# Exploring a nanobody interface with a bacterial acylphosphatase

The starting design was a 125-residue nanobody directed at an acylphosphatase from Gammaproteobacteria.

Target sequence: MNEQGPICYTGTVSGKVQGVFFRAEARENARRLGLTGWARNLRDGRVEFMVCGDRDPVETFVSWLHQGTPLSKVDEVRLTSAPYKQFSGFEILKDHD

Starting nanobody: QVQLVESGGGLVQTGGSLRLSCAASGRTSSIEQMGWFRQAPGKEREFVSSIAWYLSITFYANSVKGRFTISRDNAKNTVYLQMNSLKAEDTAVYYCAAANVMSTRFGLREYPEYWGQGTQVTVSS

Predicted starting complex, target first:
Amino acid sequence: MNEQGPICYTGTVSGKVQGVFFRAEARENARRLGLTGWARNLRDGRVEFMVCGDRDPVETFVSWLHQGTPLSKVDEVRLTSAPYKQFSGFEILKDHD
Amino acid sequence: QVQLVESGGGLVQTGGSLRLSCAASGRTSSIEQMGWFRQAPGKEREFVSSIAWYLSITFYANSVKGRFTISRDNAKNTVYLQMNSLKAEDTAVYYCAAANVMSTRFGLREYPEYWGQGTQVTVSS
Repeated sequence: MNEQGPICYTGTVSGKVQGVFFRAEARENARRLGLTGWARNLRDGRVEFMVCGDRDPVETFVSWLHQGTPLSKVDEVRLTSAPYKQFSGFEILKDHD
Repeated sequence: QVQLVESGGGLVQTGGSLRLSCAASGRTSSIEQMGWFRQAPGKEREFVSSIAWYLSITFYANSVKGRFTISRDNAKNTVYLQMNSLKAEDTAVYYCAAANVMSTRFGLREYPEYWGQGTQVTVSS
């Protein structure tokens, strides 16, 4: 039962998650699930994300975040509800390097 | 400003079942995850189970997988722990906890912000 329309979550993934194709695989998974939003690297080594869409696809995406890529080692996924925001797709954002 | 009140503890035989409840009140709209911890005498408090408040995502300690089931009723601001096939080692004070962030490491990396006062579960032969 979905009580409302599309939802958004924002959060971070910690561990060995940069330089291991994590953001590229996140984008691929999100696009396959019809989800929108973004992912980017943070200076402290985490990946930050926002993901928006229907509840069940979002849940599948979060489950994948916990699994990660073959080269990654995910230590923690943290997320919180965020106000819904429309995005045209799911993109890898340029970081504030 | 969240209050958590546990109920449902008690004395039960090995192999029996109990259902714990935890009702949340106050500013509950900020809760993203709720769960259960337990502490036996002389031991450290340990994670038992947690559930995301707005997603169908659950977590279990290995020692309780297959025996315990966590669930929630958002309309009543309540989380439940169904405990089946109880063993003597499940004897502990069970604490309800809640956090403003959902984390796959609930209670391992950061402690939840809100805690109940606990309810005693005693499993005897």

Residues are numbered sequentially along each chain, not by an antibody scheme. All structures and changes in binding described here were computed, and none was checked by experiment.

The nanobody sat across a helix and neighboring strands of the target. Its CDR3 loop ran along the strand from Asp75 to Ser81, pairing backbones through Met102 and Thr104, while its Arg109 and Glu110 formed salt bridges with the target's Glu76 and Arg78, respectively. CDR2 met the helix around Glu59 and Val62, and Glu32 of CDR1 reached the target's Ser81.

Each round applied script-chosen swaps to the current lead, meaning the best design so far.

## Round 1: Asn100 to Asp, Val101 to Ile, Arg105 to Lys

In CDR3, Asn100 grazed the target's Thr80, Val101 rested against its Arg78 and Thr80, and Arg105 touched its Glu76 and hydrogen-bonded to its Asp75 backbone. The variant ranked far worse. It had no reliable pose, so contacts could not explain why.

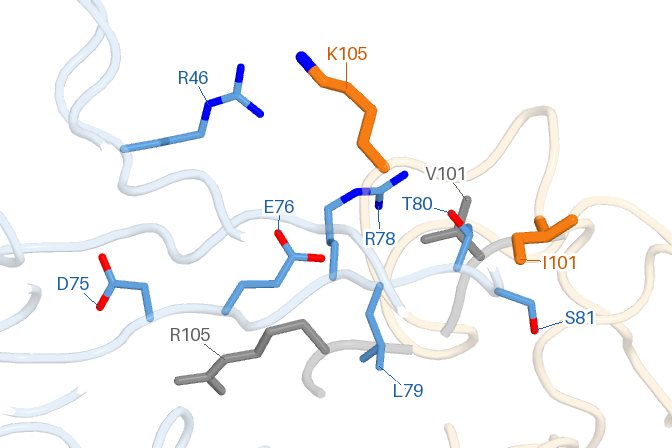
Val101 to Ile and Arg105 to Lys, overlaid on the earlier pose, with old side chains gray, new ones orange and target residues, including Glu76, Arg78 and Thr80, blue. Dashes in these pictures mark polar contacts in a single prediction; some don't hold up in repeat predictions, and the text doesn't count them.

## Round 2: Tyr54 to Trp, Ser103 to Asn

Tyr54 in CDR2 made a backbone hydrogen bond with the target's Arg55, and Ser103 in CDR3 hydrogen-bonded to the target's Glu76. Predicted binding was much weaker. Both bonds survived, and Trp54 reached the target's Met1 and Ile7, but Thr104 lost its His66 contact and one hydrogen bond to Val77 on the target. The larger side chains may have shifted the loops.

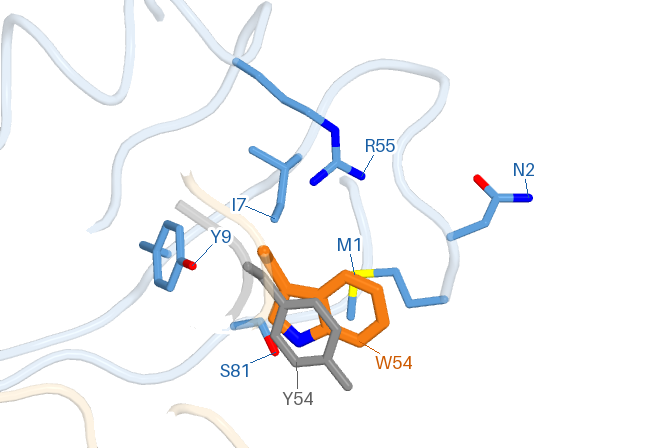
Tyr54 to Trp beside the target's Met1, Ile7 and Arg55.

## Round 3: Asn100 to Arg, Ser103 to Asn, Arg105 to Gln

These CDR3 residues had grazed the target's Thr80, bonded to its Glu76, and contacted its Asp75 and Glu76, respectively. The swaps were computed to be strongly unfavorable. Arg100 stayed peripheral and Asn103 kept its bond, but Gln105 moved to the target's His66, and Ile57 left the target's Val62. That lost hydrophobic contact may have contributed.

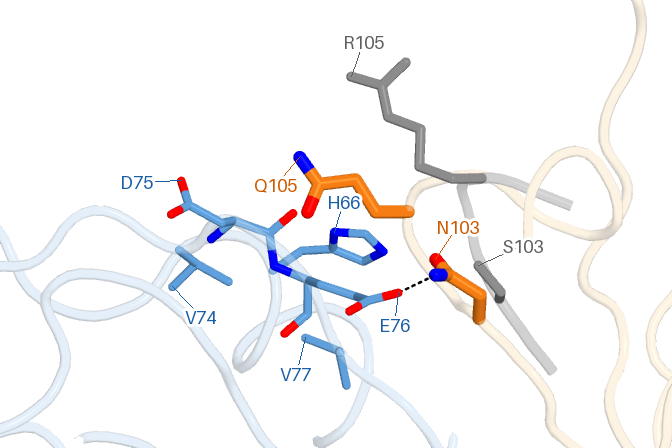
Arg105 to Gln and Ser103 to Asn near the target's His66, Asp75 and Glu76, with the old binder overlaid on the new pose.

## Round 4: Tyr54 to Leu, Ser103 to Ala

Tyr54 had bonded through backbone to the target's Arg55, and Ser103 to the target's Glu76. This pair ranked far worse. Leu54 settled against the target's Tyr9 and Glu59, while Ala103 only brushed the strand and neighboring contacts loosened. Alanine has no hydroxyl to offer a carboxylate, a plausible cost.

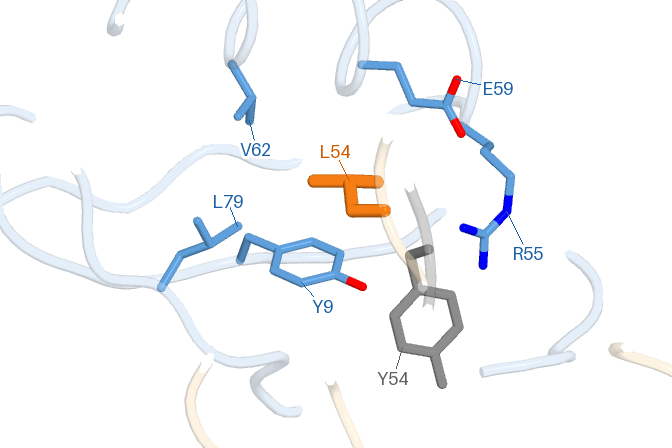
Tyr54 to Leu near the target's Tyr9, Arg55 and Glu59, with the old binder overlaid on the new pose.

## Round 5: Thr104 to Pro, Glu110 to Ala

In CDR3, Thr104 lay against the target's His66 and hydrogen-bonded to its Val77, while Glu110 paired with its Arg78. The swaps were predicted to weaken binding greatly, and no dependable pose emerged. Proline lacks the backbone NH used in strand pairing, and alanine cannot form a salt bridge, so either could have been responsible.

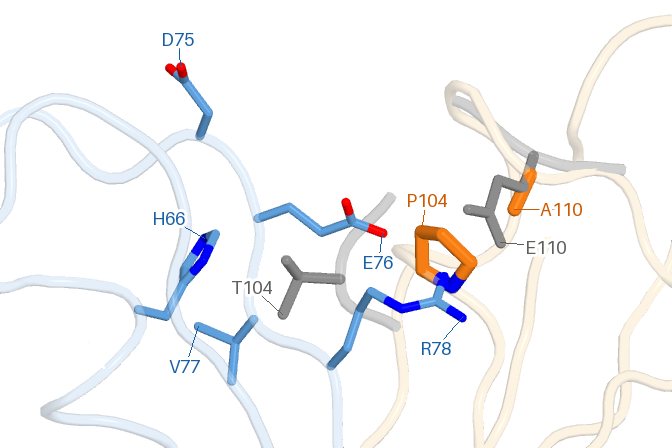
Thr104 to Pro and Glu110 to Ala, overlaid on the earlier pose near the target's His66, Val77 and Arg78.

## Round 6: Ser56 to Arg, Met102 to Ile, Ser103 to Trp

Ser56 in CDR2 made a backbone hydrogen bond with the target's Glu59, while Met102 and Ser103 held the target's Leu79 and Glu76. Predicted binding became far weaker. Arg56 gained salt bridges to the target's Asp56 and Glu59 but approached its positive Arg55. Ile102 preserved the strand pairing, and Trp103 traded the hydrogen bond for contact with the target's Arg78. Repulsion and the lost bond may have outweighed the gains.

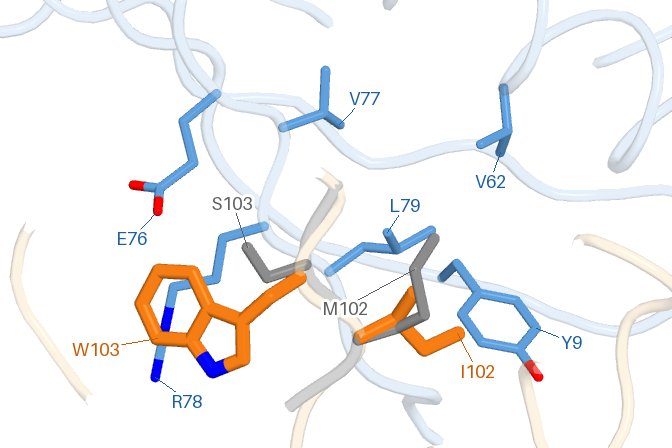
Met102 to Ile and Ser103 to Trp beside the target's Glu76, Arg78 and Leu79.

## Round 7: Val101 to Ile, Arg105 to Ile

Val101 had touched the target's Arg78 and Thr80, and Arg105 the target's Asp75 and Glu76. The combination was computed to be very unfavorable. Ile101 kept only Arg78, Ile105 kept only Glu76, and Glu32 no longer pressed against the target's Ser81. Perhaps the extra carbon at 101 fitted poorly against the strand.

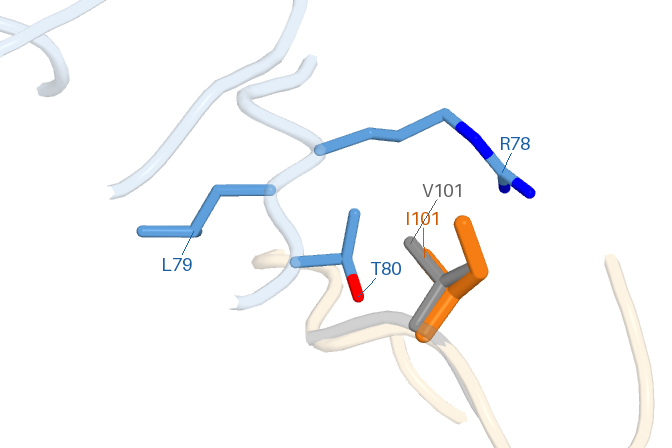
Val101 to Ile beside the target's Arg78, Leu79 and Thr80.

## Round 8: Tyr54 to Leu, Met102 to Tyr

Tyr54 had its backbone bond with the target's Arg55, and Met102 lay against the target's Leu79, pairing with its backbone. The variant ranked better and became the current lead, carrying both swaps forward. Those contacts persisted, and Tyr102 added a hydrogen bond to the target's His66. Leu55 gained the target's Val62, and Ile57 its Glu59 and His66. Tyrosine plausibly linked strand and helix with its ring and hydroxyl, though neither swap was tested alone.

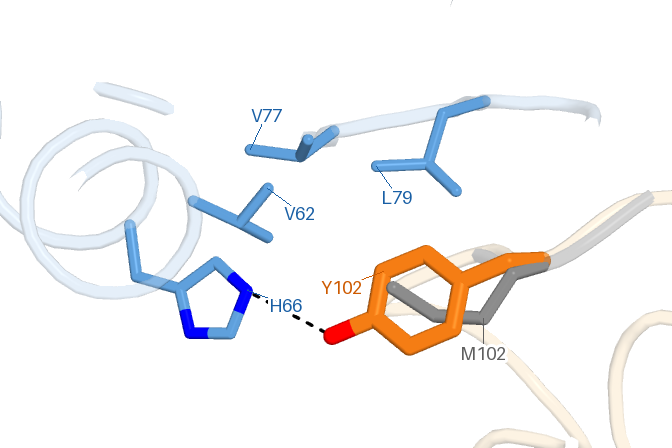
Met102 to Tyr among the target's Val62, His66, Val77 and Leu79.

## Round 9: Phe59 to Asn, Tyr102 to Val, Thr104 to His

Phe59 in CDR2, Tyr102 and Thr104 all contacted the target's His66, and the latter two also paired with the strand. Predicted binding was weaker. All three lost His66, and although Val102 still held the target's Leu79, His104 abandoned the target's Val77 for Glu76. CDR2 also loosened, suggesting that the cluster around His66 helped seat both loops.

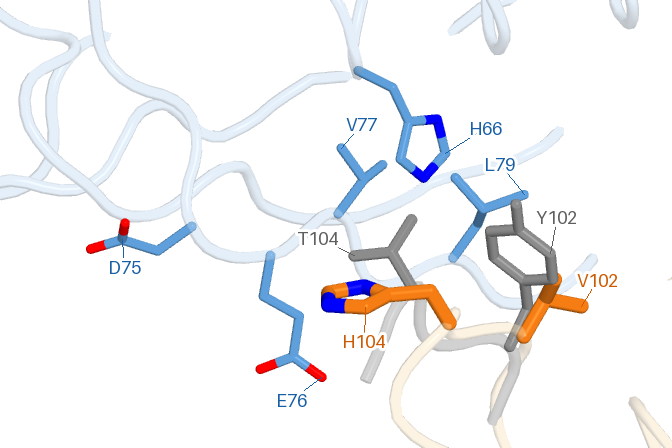
Thr104 to His and Tyr102 to Val near the target's His66, Glu76, Val77 and Leu79.

## Round 10: Glu32 to Gln, Leu55 to Phe, Val101 to Pro

Glu32 hydrogen-bonded to the target's Ser81, Leu55 in CDR2 nestled among its Tyr9, Glu59 and Val62, and Val101 touched its Arg78 and Thr80. These swaps ranked far worse. With all three loops altered and no trustworthy pose, the cause remained unresolved.

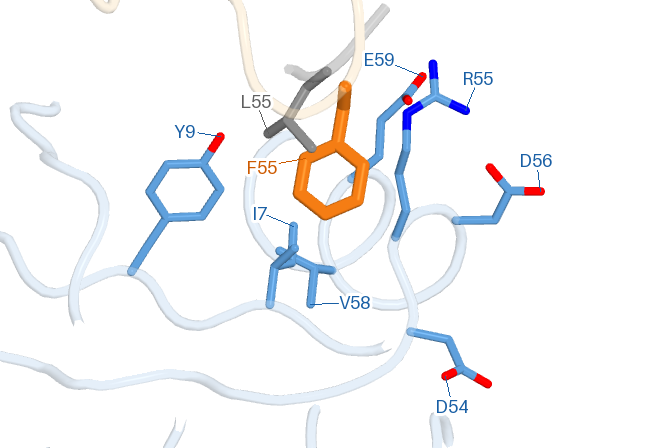
Leu55 to Phe, overlaid on the earlier pose near the target's Tyr9, Arg55 and Glu59.

## Round 11: Leu55 to Tyr, Arg105 to His

Leu55 sat against the target's Tyr9, Glu59 and Val62, while Arg105 now touched only the target's Glu76. The changes were predicted to weaken binding. His105 bonded to the target's Asp75 backbone, but Tyr55 merely skimmed Glu59, and Ile57 lost Glu59 and Val62. The aromatic ring probably fitted this patch less well than leucine.

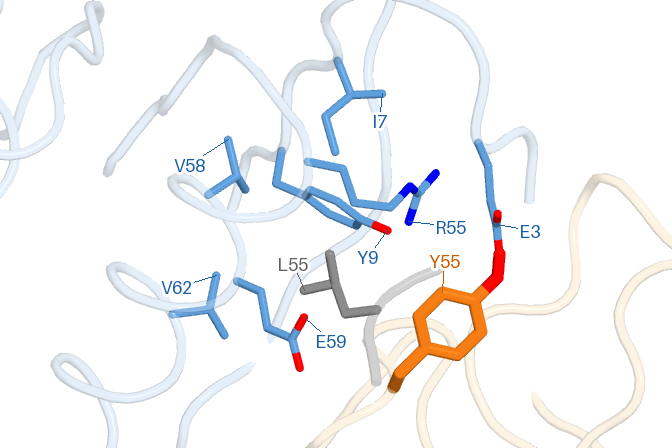
Leu55 to Tyr near the target's Tyr9, Glu59 and Val62.

## Round 12: Glu32 to Leu, Phe59 to Tyr, Ser103 to Phe

Glu32 and Ser103 hydrogen-bonded to the target's Ser81 and Glu76, and Phe59 leaned on its His66. The set was computed to be highly unfavorable. Leu32 touched the target's Tyr9, Leu79 and Thr80, Phe103 met its Arg78, and Tyr59 scarcely reached His66. The greasy contacts apparently could not replace the lost hydrogen bonds.

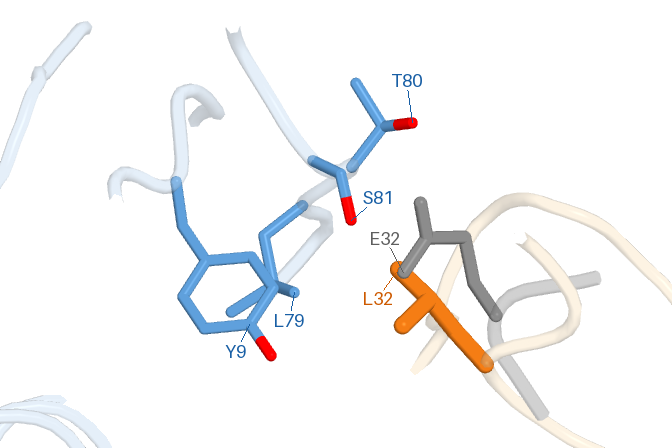
Glu32 to Leu beside the target's Tyr9, Leu79, Thr80 and Ser81.

## Round 13: Met34 to Ile, Arg105 to Leu, Tyr111 to Arg

Met34 in CDR1 and Tyr111 in CDR3 had no lasting target contact, and Arg105 rested on the target's Glu76. Predicted binding was stronger, and the current lead took on all three swaps. Leu105 still touched Glu76, while Ile34 and Arg111 stayed off the interface. The contacts did not explain the gain, although an effect on loop shape was possible.

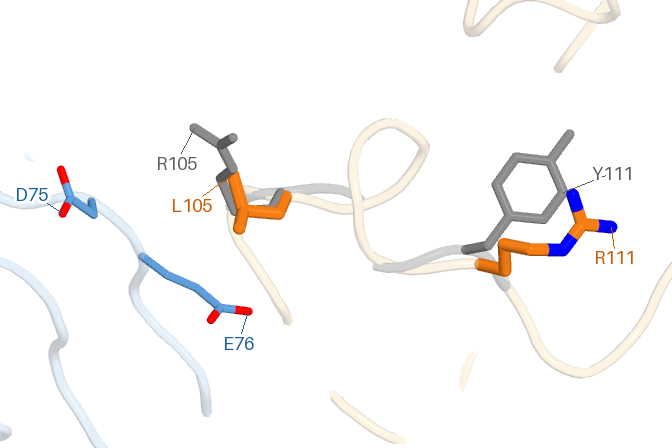
Arg105 to Leu and Tyr111 to Arg, with the target's Asp75 and Glu76.

## Round 14: Ala52 to Gly, Val101 to Ile, Thr104 to Ser

Ala52 in CDR2 made no persistent contact, Val101 touched the target's Thr80, and Thr104 engaged its His66 and Val77. The variant ranked far worse. No convincing pose was found, leaving the effect of these chemically modest changes unexplained.

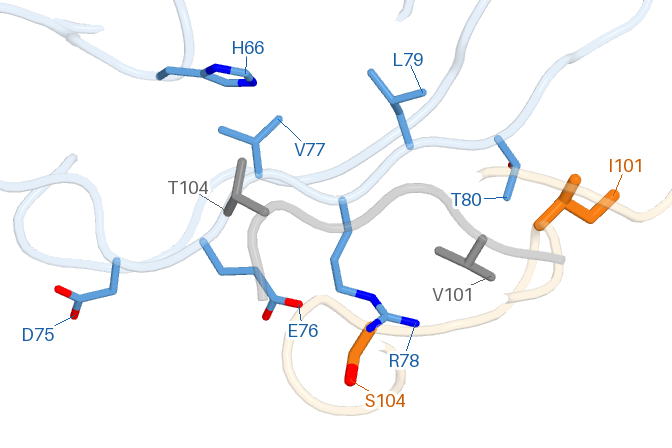
Thr104 to Ser and Val101 to Ile, overlaid on the earlier pose near the target's His66, Val77 and Thr80.

## Round 15: Val101 to Ile, Thr104 to Ser

The same CDR3 residues, facing the target's Thr80, His66 and Val77, were swapped with Ala52 retained. Predicted binding was again far weaker, with no reliable pose. The glycine was therefore not needed for the loss. Adding a methyl at 101, removing one at 104, or both may have upset a close fit.

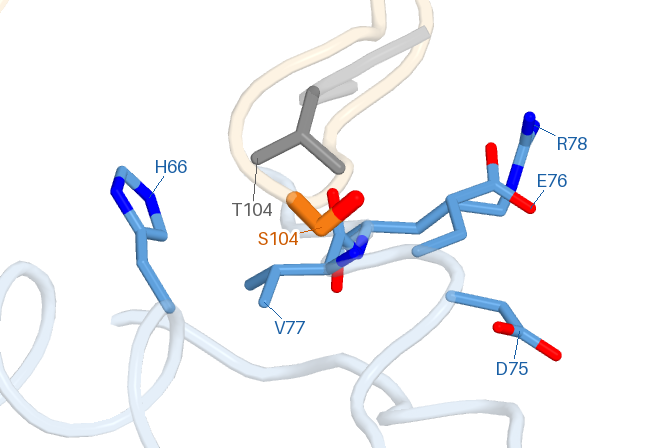
Thr104 to Ser, overlaid on the earlier pose near the target's His66 and Val77.

## Round 16: Leu54 to Ile, Ser56 to Phe, Ser103 to Pro

Leu54 lightly touched the target's Tyr9, Arg55 and Ser81, while Ser56 and Ser103 bonded to its Glu59 and Glu76. The swaps were predicted to weaken binding sharply, and the pose was uncertain. Bulk at 56 or a rigid proline at 103 could have interfered.

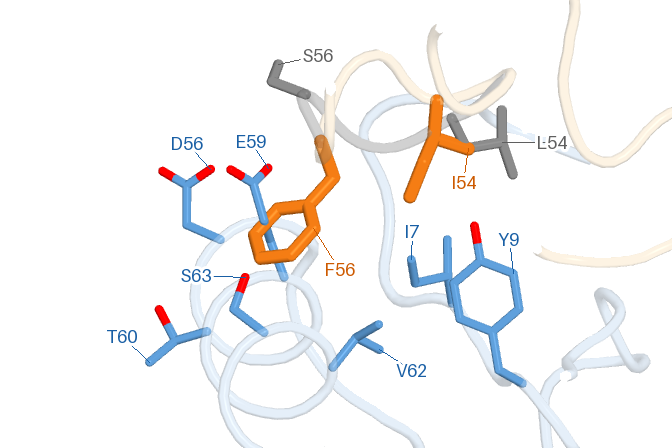
Leu54 to Ile and Ser56 to Phe, overlaid on the earlier pose near the target's Tyr9 and Glu59.

## Round 17: Glu32 to His, Leu55 to Arg

Glu32 held the target's Thr80 and Ser81, and Leu55 its Tyr9, Glu59 and Val62. This pair ranked far worse. The nanobody adopted a different pose, with His32 making no stable contact and its new Arg55 against the target's His66. Losing both anchors probably let it move.

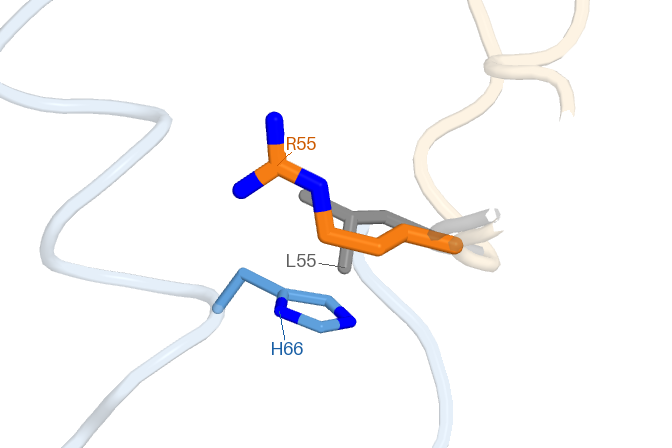
Leu55 to Arg beside the target's His66, with the old binder overlaid on the new pose.

## The resulting design

The best design came from round 13. It carried Met34 to Ile, Tyr54 to Leu, Met102 to Tyr, Arg105 to Leu and Tyr111 to Arg, and ranked far better than the start, with a confidently predicted interface.

Final nanobody: QVQLVESGGGLVQTGGSLRLSCAASGRTSSIEQIGWFRQAPGKEREFVSSIAWLLSITFYANSVKGRFTISRDNAKNTVYLQMNSLKAEDTAVYYCAAANVYSTLFGLRERPEYWGQGTQVTVSS

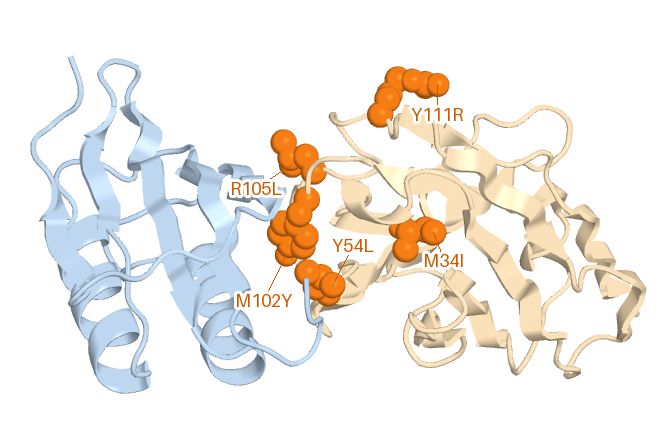
The whole final complex, with the target pale blue, the binder pale orange and side chains that differ from the start as orange spheres.

## What this target wants from a binder

The predictions favored a CDR3 that paired with the target's Val77 and Leu79 backbones, using a compact valine at 101, tyrosine at 102, a small hydroxyl-bearing serine at 103 and threonine at 104. Binder position 105 did not need a positive charge, since leucine served against the target's Glu76.

On the helix, they favored aliphatic Leu55 and Ile57 against the target's Val62, a small Ser56 by its Glu59, and Phe59 joining Tyr102 and Thr104 around its His66. The binder's Glu32 and Glu110 supplied carboxylates for the target's Ser81 and Arg78.

The predictions argued against proline in the strand-pairing segment, aromatic or charged residues at binder position 55, and replacing Glu32, Val101, Ser103 or Thr104. Every swap came with others, so these preferences are inferences from combinations.